# A minibinder against methylmalonyl-CoA epimerase

The target is methylmalonyl-CoA epimerase from Actinomycetes.

Target sequence: MAENSPVEPAADYVTDIGLRRIDHVGIAVADLDAAIDFYQRTFGMRCVHTETNTEQGVHEAMLAVGPTAEGGCVQLLAPLTPESTIARFLDRNGPGVQQVAYTVADIDAACAALRERGVRLLYDTPKRGTAGSRINFVHPKDAGGVLVELVEPATGGH

Starting binder sequence: MKEEIERSYARLEELKAAEDIKGQQELLTFVDGLLKRVKKARAEGDDSEEEKEYLESQEDDLLDIYALLFAMMQ

The two are predicted to dock like this:
């Protein structure tokens, strides 16, 4: 019987990617205010941020899952116009999960590691996200059909 | 349809480099139209297994492009 190696260096599946937590799950909804009310009353979540993107015809709300937003958020995404990406998503699929976002320690290193594994990223260089974050996206075809976002929080944040 | 999908991926690459909201919307509309055509073909066809796989592959590509446009337009 081959002995188990007493101590092999742990194969840390996330070490070179540096995933920390689920940052948020994006959910397409038809009516933003109704959905905020539903999640707050039904699940006890708290809306901690809202944002409107008039140019893209979308508005959104971030709902904290735990006592702080560091426990992750539900991101509710609703259309302002029938031309918006969210409106078209709803027409095709109805309400549902649209994306999952993961917090990473170092987005440049995470993207480099993913590229080495043959995973395609949307942007060659990370883009600016909310609150000074840096973001990128994985091609859904390389993520099992799910839009995956990577988020590096601003350096000044803990 | 294959050629249209290939051109859509090429167009997406062009749109990554420039903040072209009109171009993004035009591609989104075009891809949405292709998605409707593929979904209709899948629903109406009494297709061979090979044709079902081909249509499924086309839909996967179109959904990929659609989601990436969504990400760009946020």
């Amino acid at each position: 019987m081959a002995e188990n190696s007493p101590v092999e260096p742990a194969a840390d599946y996330v070490t070179d990617i540096g995933l920390r937590r689920i940052d948020h799950v994006g959910i397409a909804v038809a009516d933003l205010d109704a959905a905020i009310d539903f999640y707050q009353r039904t699940f006890g979540m708290r809306c901690v941020h809202t944002e409107t993107n008039t140019e893209q015809g979308v508005h959104e709300a971030m709902l904290a899952v735990g006592p702080t937003a560091e426990g992750g958020c539900v991101q509710l995404l609703a259309p302002l116009t029938p031309e918006s990406t969210i409106a078209r998503f709803l027409d095709r699929n109805g309400p549902g999960v649209q994306q999952v976002a993961y917090t990473v320690a170092d987005i440049d290193a995470a993207c480099a590691a993913l590229r080495e594994r043959g995973v395609r990223l949307l942007y060659d260089t990370p883009k600016r996200g909310t609150a000074g974050s840096r973001i990128n996206f994985v091609h859904p075809k390389d993520a099992g059909g799910v839009l995956v976002e990577l988020v590096e929080p601003a350096t000044g944040g803990h | 349809m294959k050629e249209e999908i290939e051109r859509s991926y090429a167009r997406l690459e062009e749109l990554k480099a420039a903040e072209d909201i009109k171009g993004q919307q035009e591609l989104l509309t075009f891809v949405d139209g292709l998605l409707k055509r593929v979904k209709k073909a899948r629903a109406e066809g009494d297709d061979s297994e090979e044709e079902k796989e081909y249509l499924e592959s086309q839909e996967d590509d179109l959904l990929d492009i659609y989601a990436l446009l969504f990400a760009m337009m946020q």

All structures and binding effects described here are computed predictions, not measurements.

## Helix 3 and the target's basic residues

The first candidate carries D60A, in binder helix 3, and predicted affinity rises. Both aspartate and alanine only graze target K141, so the contacts do not explain the gain. Alanine's stronger preference for helices may contribute. The mutation is kept.

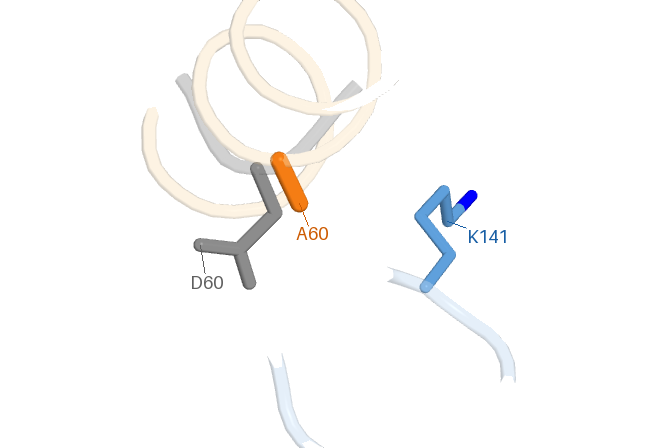
D60A beside target K141, with the old side chain gray, the new one orange and the target blue. Throughout, dashed lines are the polar contacts of just the one model drawn; the text follows the consensus of the predictions, so the two can differ.

Adding L35T+A60P is predicted to weaken binding, and the pair is dropped. In helix 2, L35 rests against target R92, which the shorter threonine hardly reaches. Proline remains at the edge of target K141 but may distort helix 3. Either mutation could be responsible.

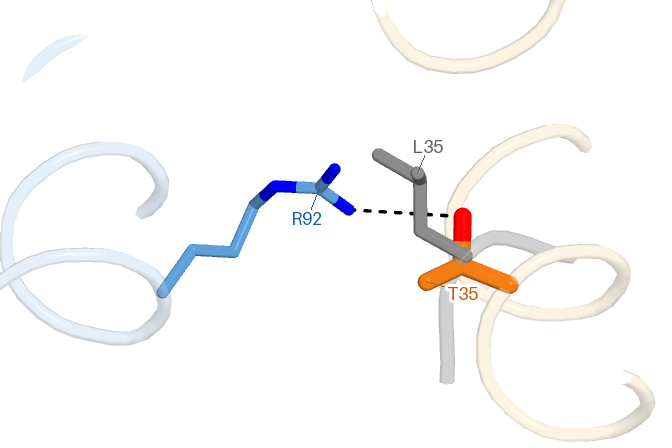
L35T beside target R92.

Y66W brings a large predicted loss. The helix 3 tyrosine hydrogen-bonds to the backbone of target T85 and F89, whereas tryptophan lies against target R88, F89 and R92 without those bonds. Several helix 2 contacts also disappear, suggesting that the larger ring shifts the binder. Y66 stays.

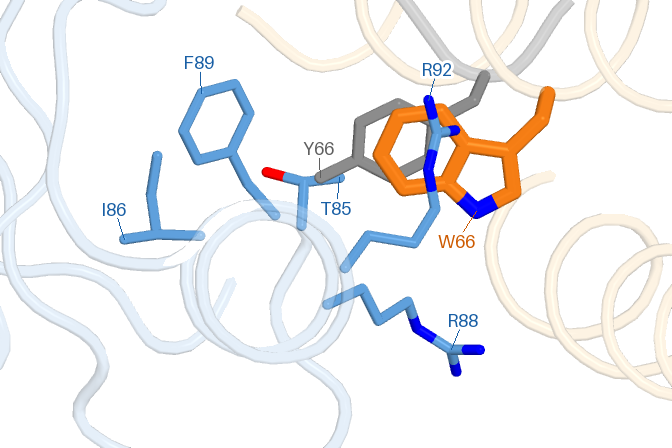
Y66W among target T85, I86, R88, F89 and R92.

For T29D+Q74Y, the predicted effect is negative. Binder position 29 trades a hydrogen bond to target R88 for a salt bridge. At the binder's previously loose C-terminus, tyrosine hydrogen-bonds to target Q75 and Q99 and meets F137. These seemingly useful contacts leave the loss unexplained, and neither mutation is kept.

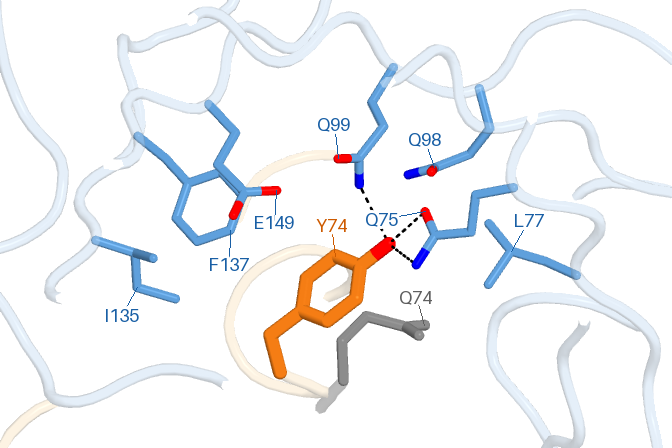
Q74Y with nearby target residues, including Q75, Q99 and F137.

## The surface around target H139 and P140

D64E+M72I is predicted to strengthen binding. D64 hydrogen-bonds to target H139 and the K141 backbone. Glutamate, longer by one carbon, keeps the backbone bond, lies along target H139, P140 and K141, and reaches R120 for a salt bridge. Isoleucine touches target L122 as methionine does. The added reach is a plausible cause, though not isolated, and both mutations join the best design so far.

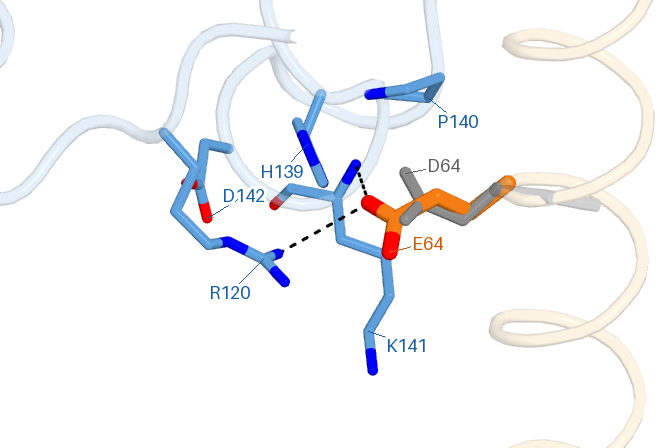
D64E with target R120, H139, P140, K141 and D142.

With L68A+A71L, predicted affinity falls sharply, and no reliable bound arrangement emerges. In the best design so far, L68 covers target L122, H139 and P140, while A71, a helical turn away, sits against target F137. The rejected pair probably removes nonpolar packing at one site and crowds the other.

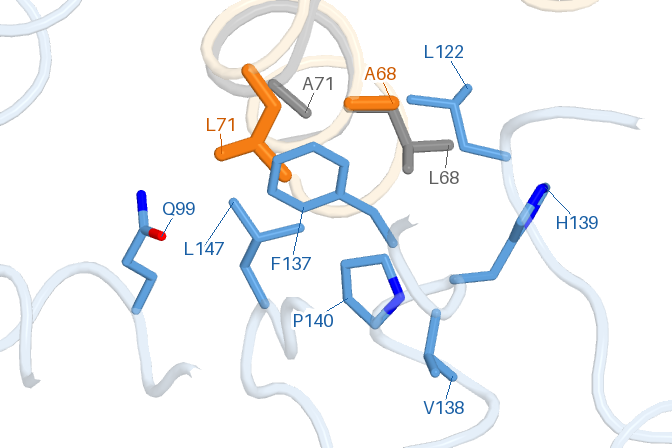
L68A+A71L overlaid on the earlier design's pose, near target L122, F137, H139 and P140.

## The target helix bearing T85, R88 and R92

D32Q+A67V gives a large predicted loss and is discarded. In helix 2, D32 forms salt bridges with target R88 and R92; neutral glutamine only leans on R88. Valine adds target P140 to alanine's contact with L147, while binder F70 loses touch with target I86. Lost charge pairing, added bulk or both may be the cause.

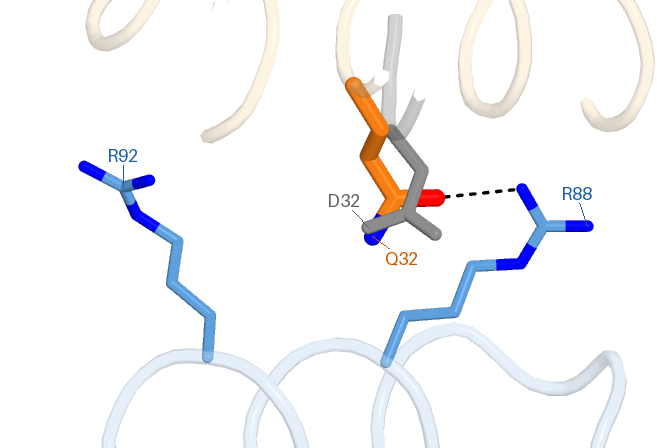
D32Q beside target R88 and R92.

Predicted affinity rises with Y66M+M73Q. Methionine preserves the packing against target R88 and R92 but gives up tyrosine's bond to the T85 backbone. Near the end of helix 3, M73 touches target Q56 and T85, whereas glutamine hydrogen-bonds to Q56. Both mutations are carried forward, their shares unresolved. The tyrosine hydroxyl appears dispensable here, which points to size or shape as tryptophan's earlier problem.

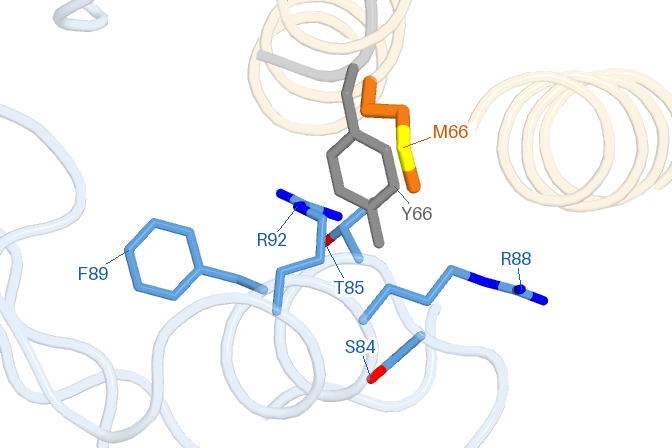
Y66M among target S84, T85, R88, F89 and R92.

The predicted effect of I21H+F70N is negative. Histidine, in helix 2, hydrogen-bonds to target E55 and Q56, which isoleucine simply touches. F70 nestles among target L77, T85, I86, Q98 and L147; asparagine bonds to T85 and Q98 but leaves the nonpolar residues behind. The new bonds probably cannot repay that lost packing, so I21 and F70 remain.

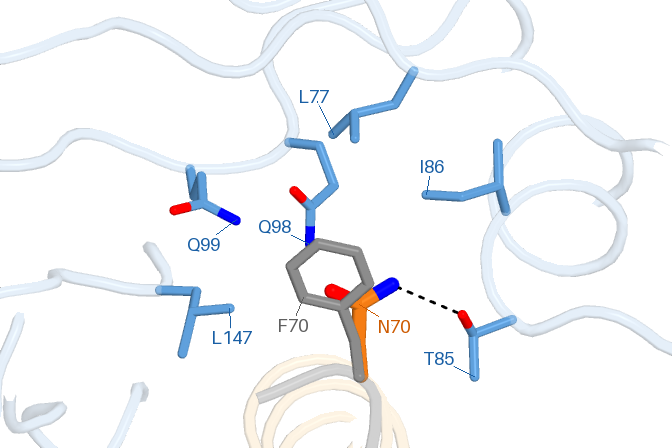
F70N with target L77, T85, I86, Q98, Q99 and L147.

## The binder's acidic side chains

L28H+E64N is predicted to weaken binding greatly and is set aside. Histidine retains leucine's contacts with target T85 and R88, though it is more polar. The short, neutral asparagine touches only target P140, losing glutamate's salt bridge to R120 and bond to the K141 backbone. That is the more visible damage, but histidine may contribute.

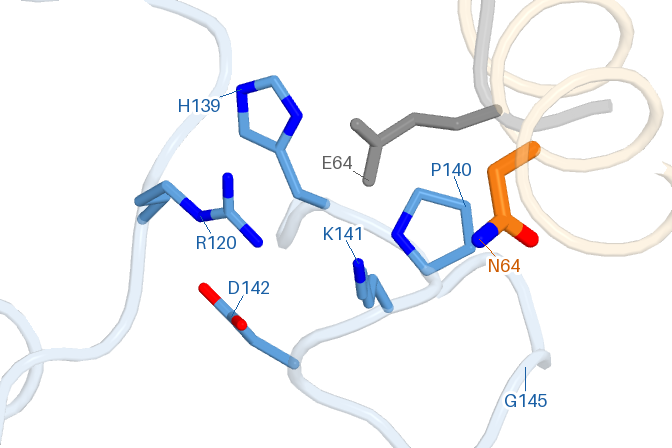
E64N with target R120, H139, P140, K141, D142 and G145.

D32E+A60D lowers predicted affinity steeply. E32 pairs with target R92 as well as R88, and D60 replaces alanine's packing against target K141 with salt bridges to R120 and K141. The added bridges do not explain the result, although binder Q24 loses its bond to target Q56 and binder L63 leaves target R92. The outcome agrees with the earlier preference for A60, which stays along with D32.

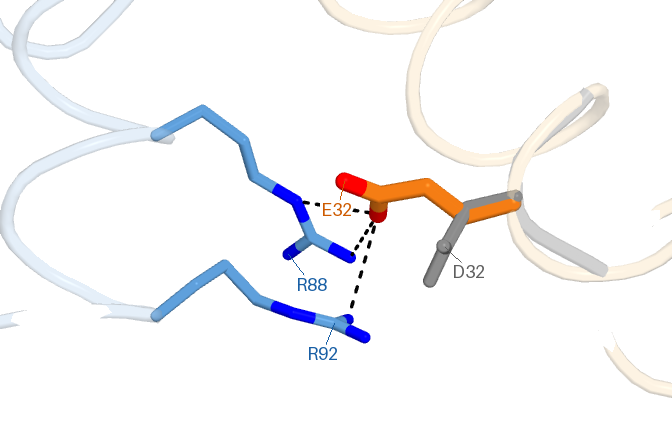
D32E beside target R88 and R92, with the old binder overlaid on the new pose.

E64R+I72F produces a large predicted loss, with no dependable model of the complex. Arginine would put positive charge where glutamate meets target R120 and K141, making repulsion likely. I72 only brushes target L122, Y123 and K127, and whether phenylalanine alone would fit is unknown. Neither is retained.

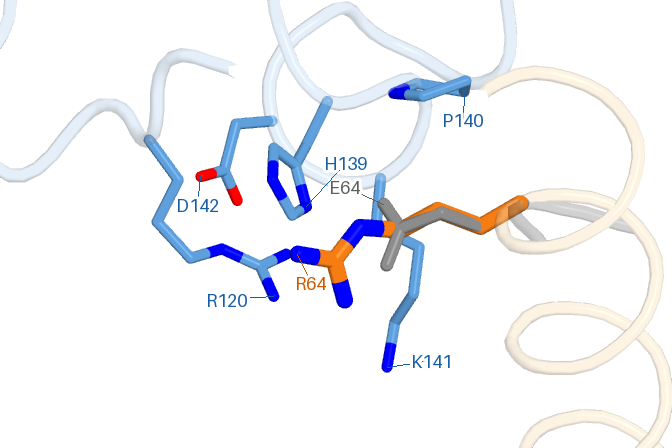
E64R overlaid on the earlier design's pose, near target R120, H139, P140, K141 and D142.

## The target loop at L122 and its surroundings

K16L leaves predicted affinity essentially unchanged. The helix 1 lysine hydrogen-bonds to the backbone of target L122 and lies against L122 and Y123. Leucine keeps only the packing, suggesting that the bond adds little net benefit. The best design so far retains K16.

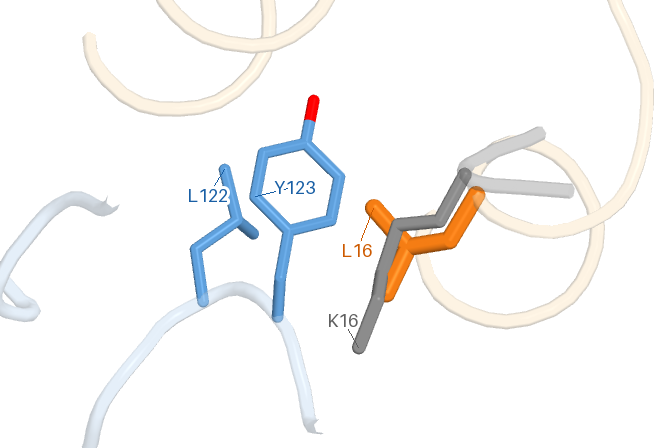
K16L beside target L122 and Y123.

Predicted affinity falls with L63W+E64V. Tryptophan extends leucine's contact with target R92 to R88, but valine touches only target P140 and cannot reproduce glutamate's salt bridge or backbone bond. The extra packing seems insufficient to replace those polar interactions, and the candidate is dropped.

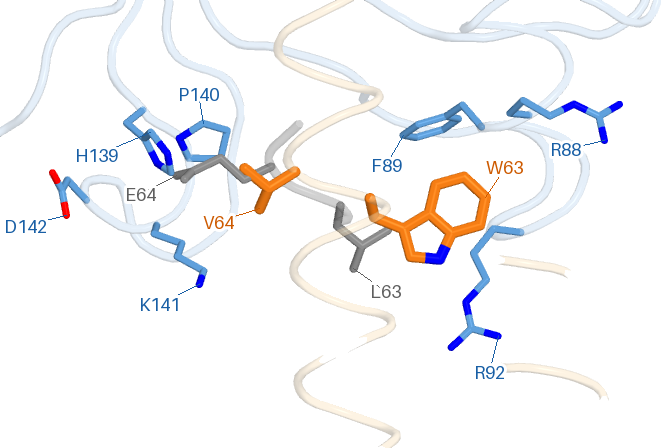
L63W+E64V with target residues including R88, R92, H139, P140 and K141.

L68A+A71D has a strongly negative predicted effect, and the binder cannot be placed with confidence. Alanine again removes the leucine that covers target L122, H139 and P140, while aspartate would bring a charge against the nonpolar ring of target F137. Both changes could be costly, and neither is adopted.

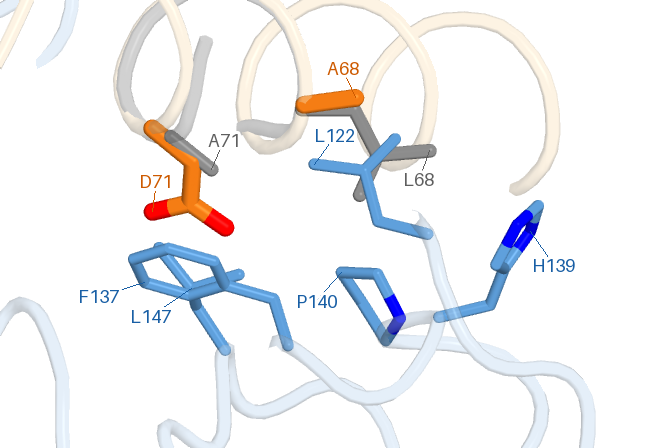
L68A+A71D overlaid on the earlier design's pose, near target L122, F137, H139, P140 and L147.

D61E+I72H is predicted to weaken binding severely and yields no trustworthy complex. D61 forms a salt bridge with target K141, and glutamate keeps the charge but alters its reach. Histidine puts a polar ring where I72 skims target L122 and Y123. Without new contacts to inspect, the cause remains open. D61 and I72 stay.

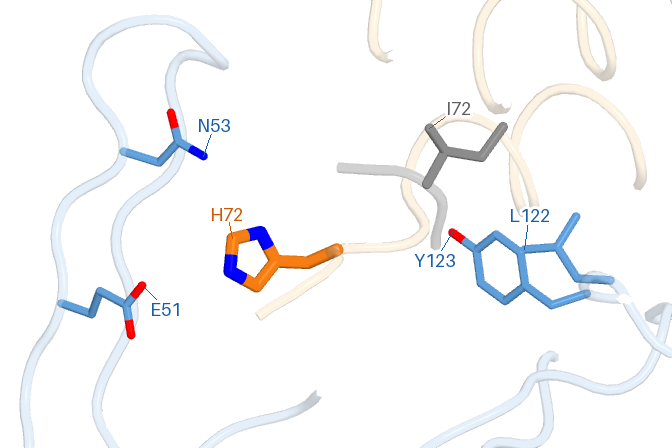
I72H overlaid on the earlier design's pose, near target E51, N53, L122 and Y123.

## Helix 3 against target Q56 and F137

Q73L results in a predicted loss and is not kept. Leucine still touches target Q56 but cannot make glutamine's hydrogen bond to it. Because the mutation comes alone, it supports the inference that a polar partner suits this target amide better than a hydrocarbon of similar size.

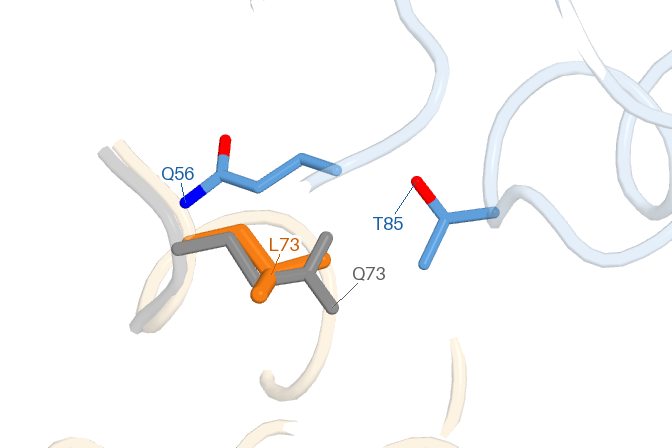
Q73L beside target Q56 and T85.

With A71R, predicted affinity drops sharply, and no convincing bound pose is found. Alanine's methyl group fits against target F137, where a long, charged arginine probably finds neither room nor enough water. This mutation is enough to cause a large loss with binder L68 intact, and A71 stays.

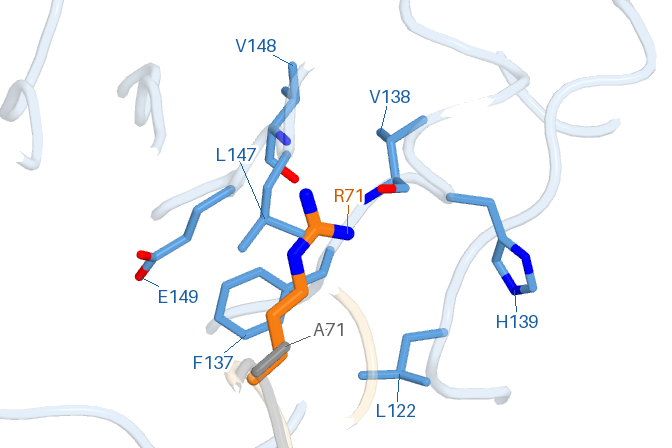
A71R overlaid on the earlier design's pose, near target residues including L122, F137, L147 and E149.

E64Y+A71V brings a large predicted loss and is rejected. Tyrosine spreads over target H139, P140, K141 and G145 but lacks glutamate's salt bridge and backbone bond. Valine touches target L122, Y123 and L147 in addition to F137, while binder A60 and A67 lose their packing. Missing polar interactions or a displaced helix could outweigh the broader contact.

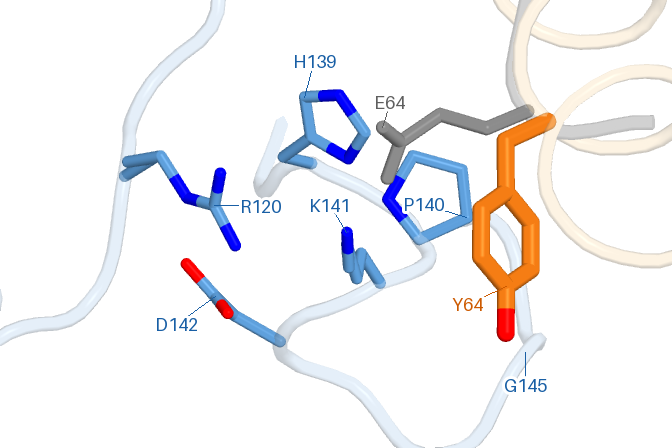
E64Y with target R120, H139, P140, K141, D142 and G145.

## The interface as a whole

The best design overall carries D60A+D64E+Y66M+M72I+M73Q. Its predicted binding is far stronger than that of the starting design, and its interface is modelled with confidence.

Final binder sequence: MKEEIERSYARLEELKAAEDIKGQQELLTFVDGLLKRVKKARAEGDDSEEEKEYLESQEADLLEIMALLFAIQQ

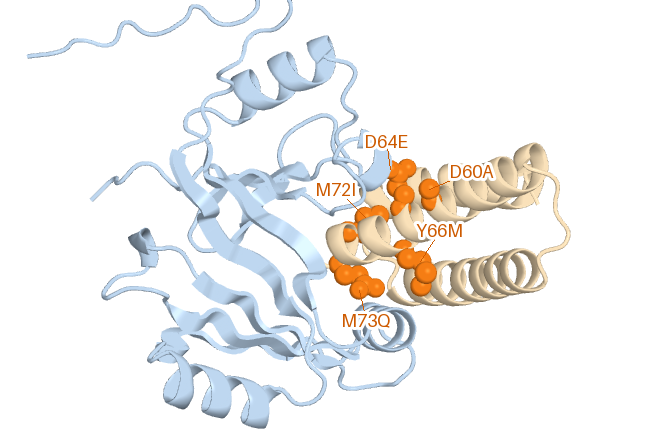
The final complex, with the target pale blue, the binder pale orange and side chains that differ from the start as orange spheres.

The predictions favor an interface carried by binder helix 3, with a closely fitted nonpolar center: L68 against target L122, H139 and P140, F70 among target L77, I86 and L147, and small alanines at 67 and 71 facing target L147 and F137. Around this center they favor acidic side chains, with E64 reaching target R120, D61 meeting target K141 and, from helix 2, D32 meeting target R88. Much of this is inferred from paired mutations.

Single mutations support alanine over aspartate at binder position 60, alanine over arginine at 71, and a hydrogen-bonding glutamine over leucine at 73, opposite target Q56. Position 66 accommodates methionine or tyrosine, while tryptophan is strongly disfavored.

The predictions also argue against removing the charge at binder position 32 or 64, shrinking L68 or F70, and enlarging A71. Extra salt bridges or hydrogen bonds do not by themselves improve predicted binding, and appear most useful when the existing fit is preserved.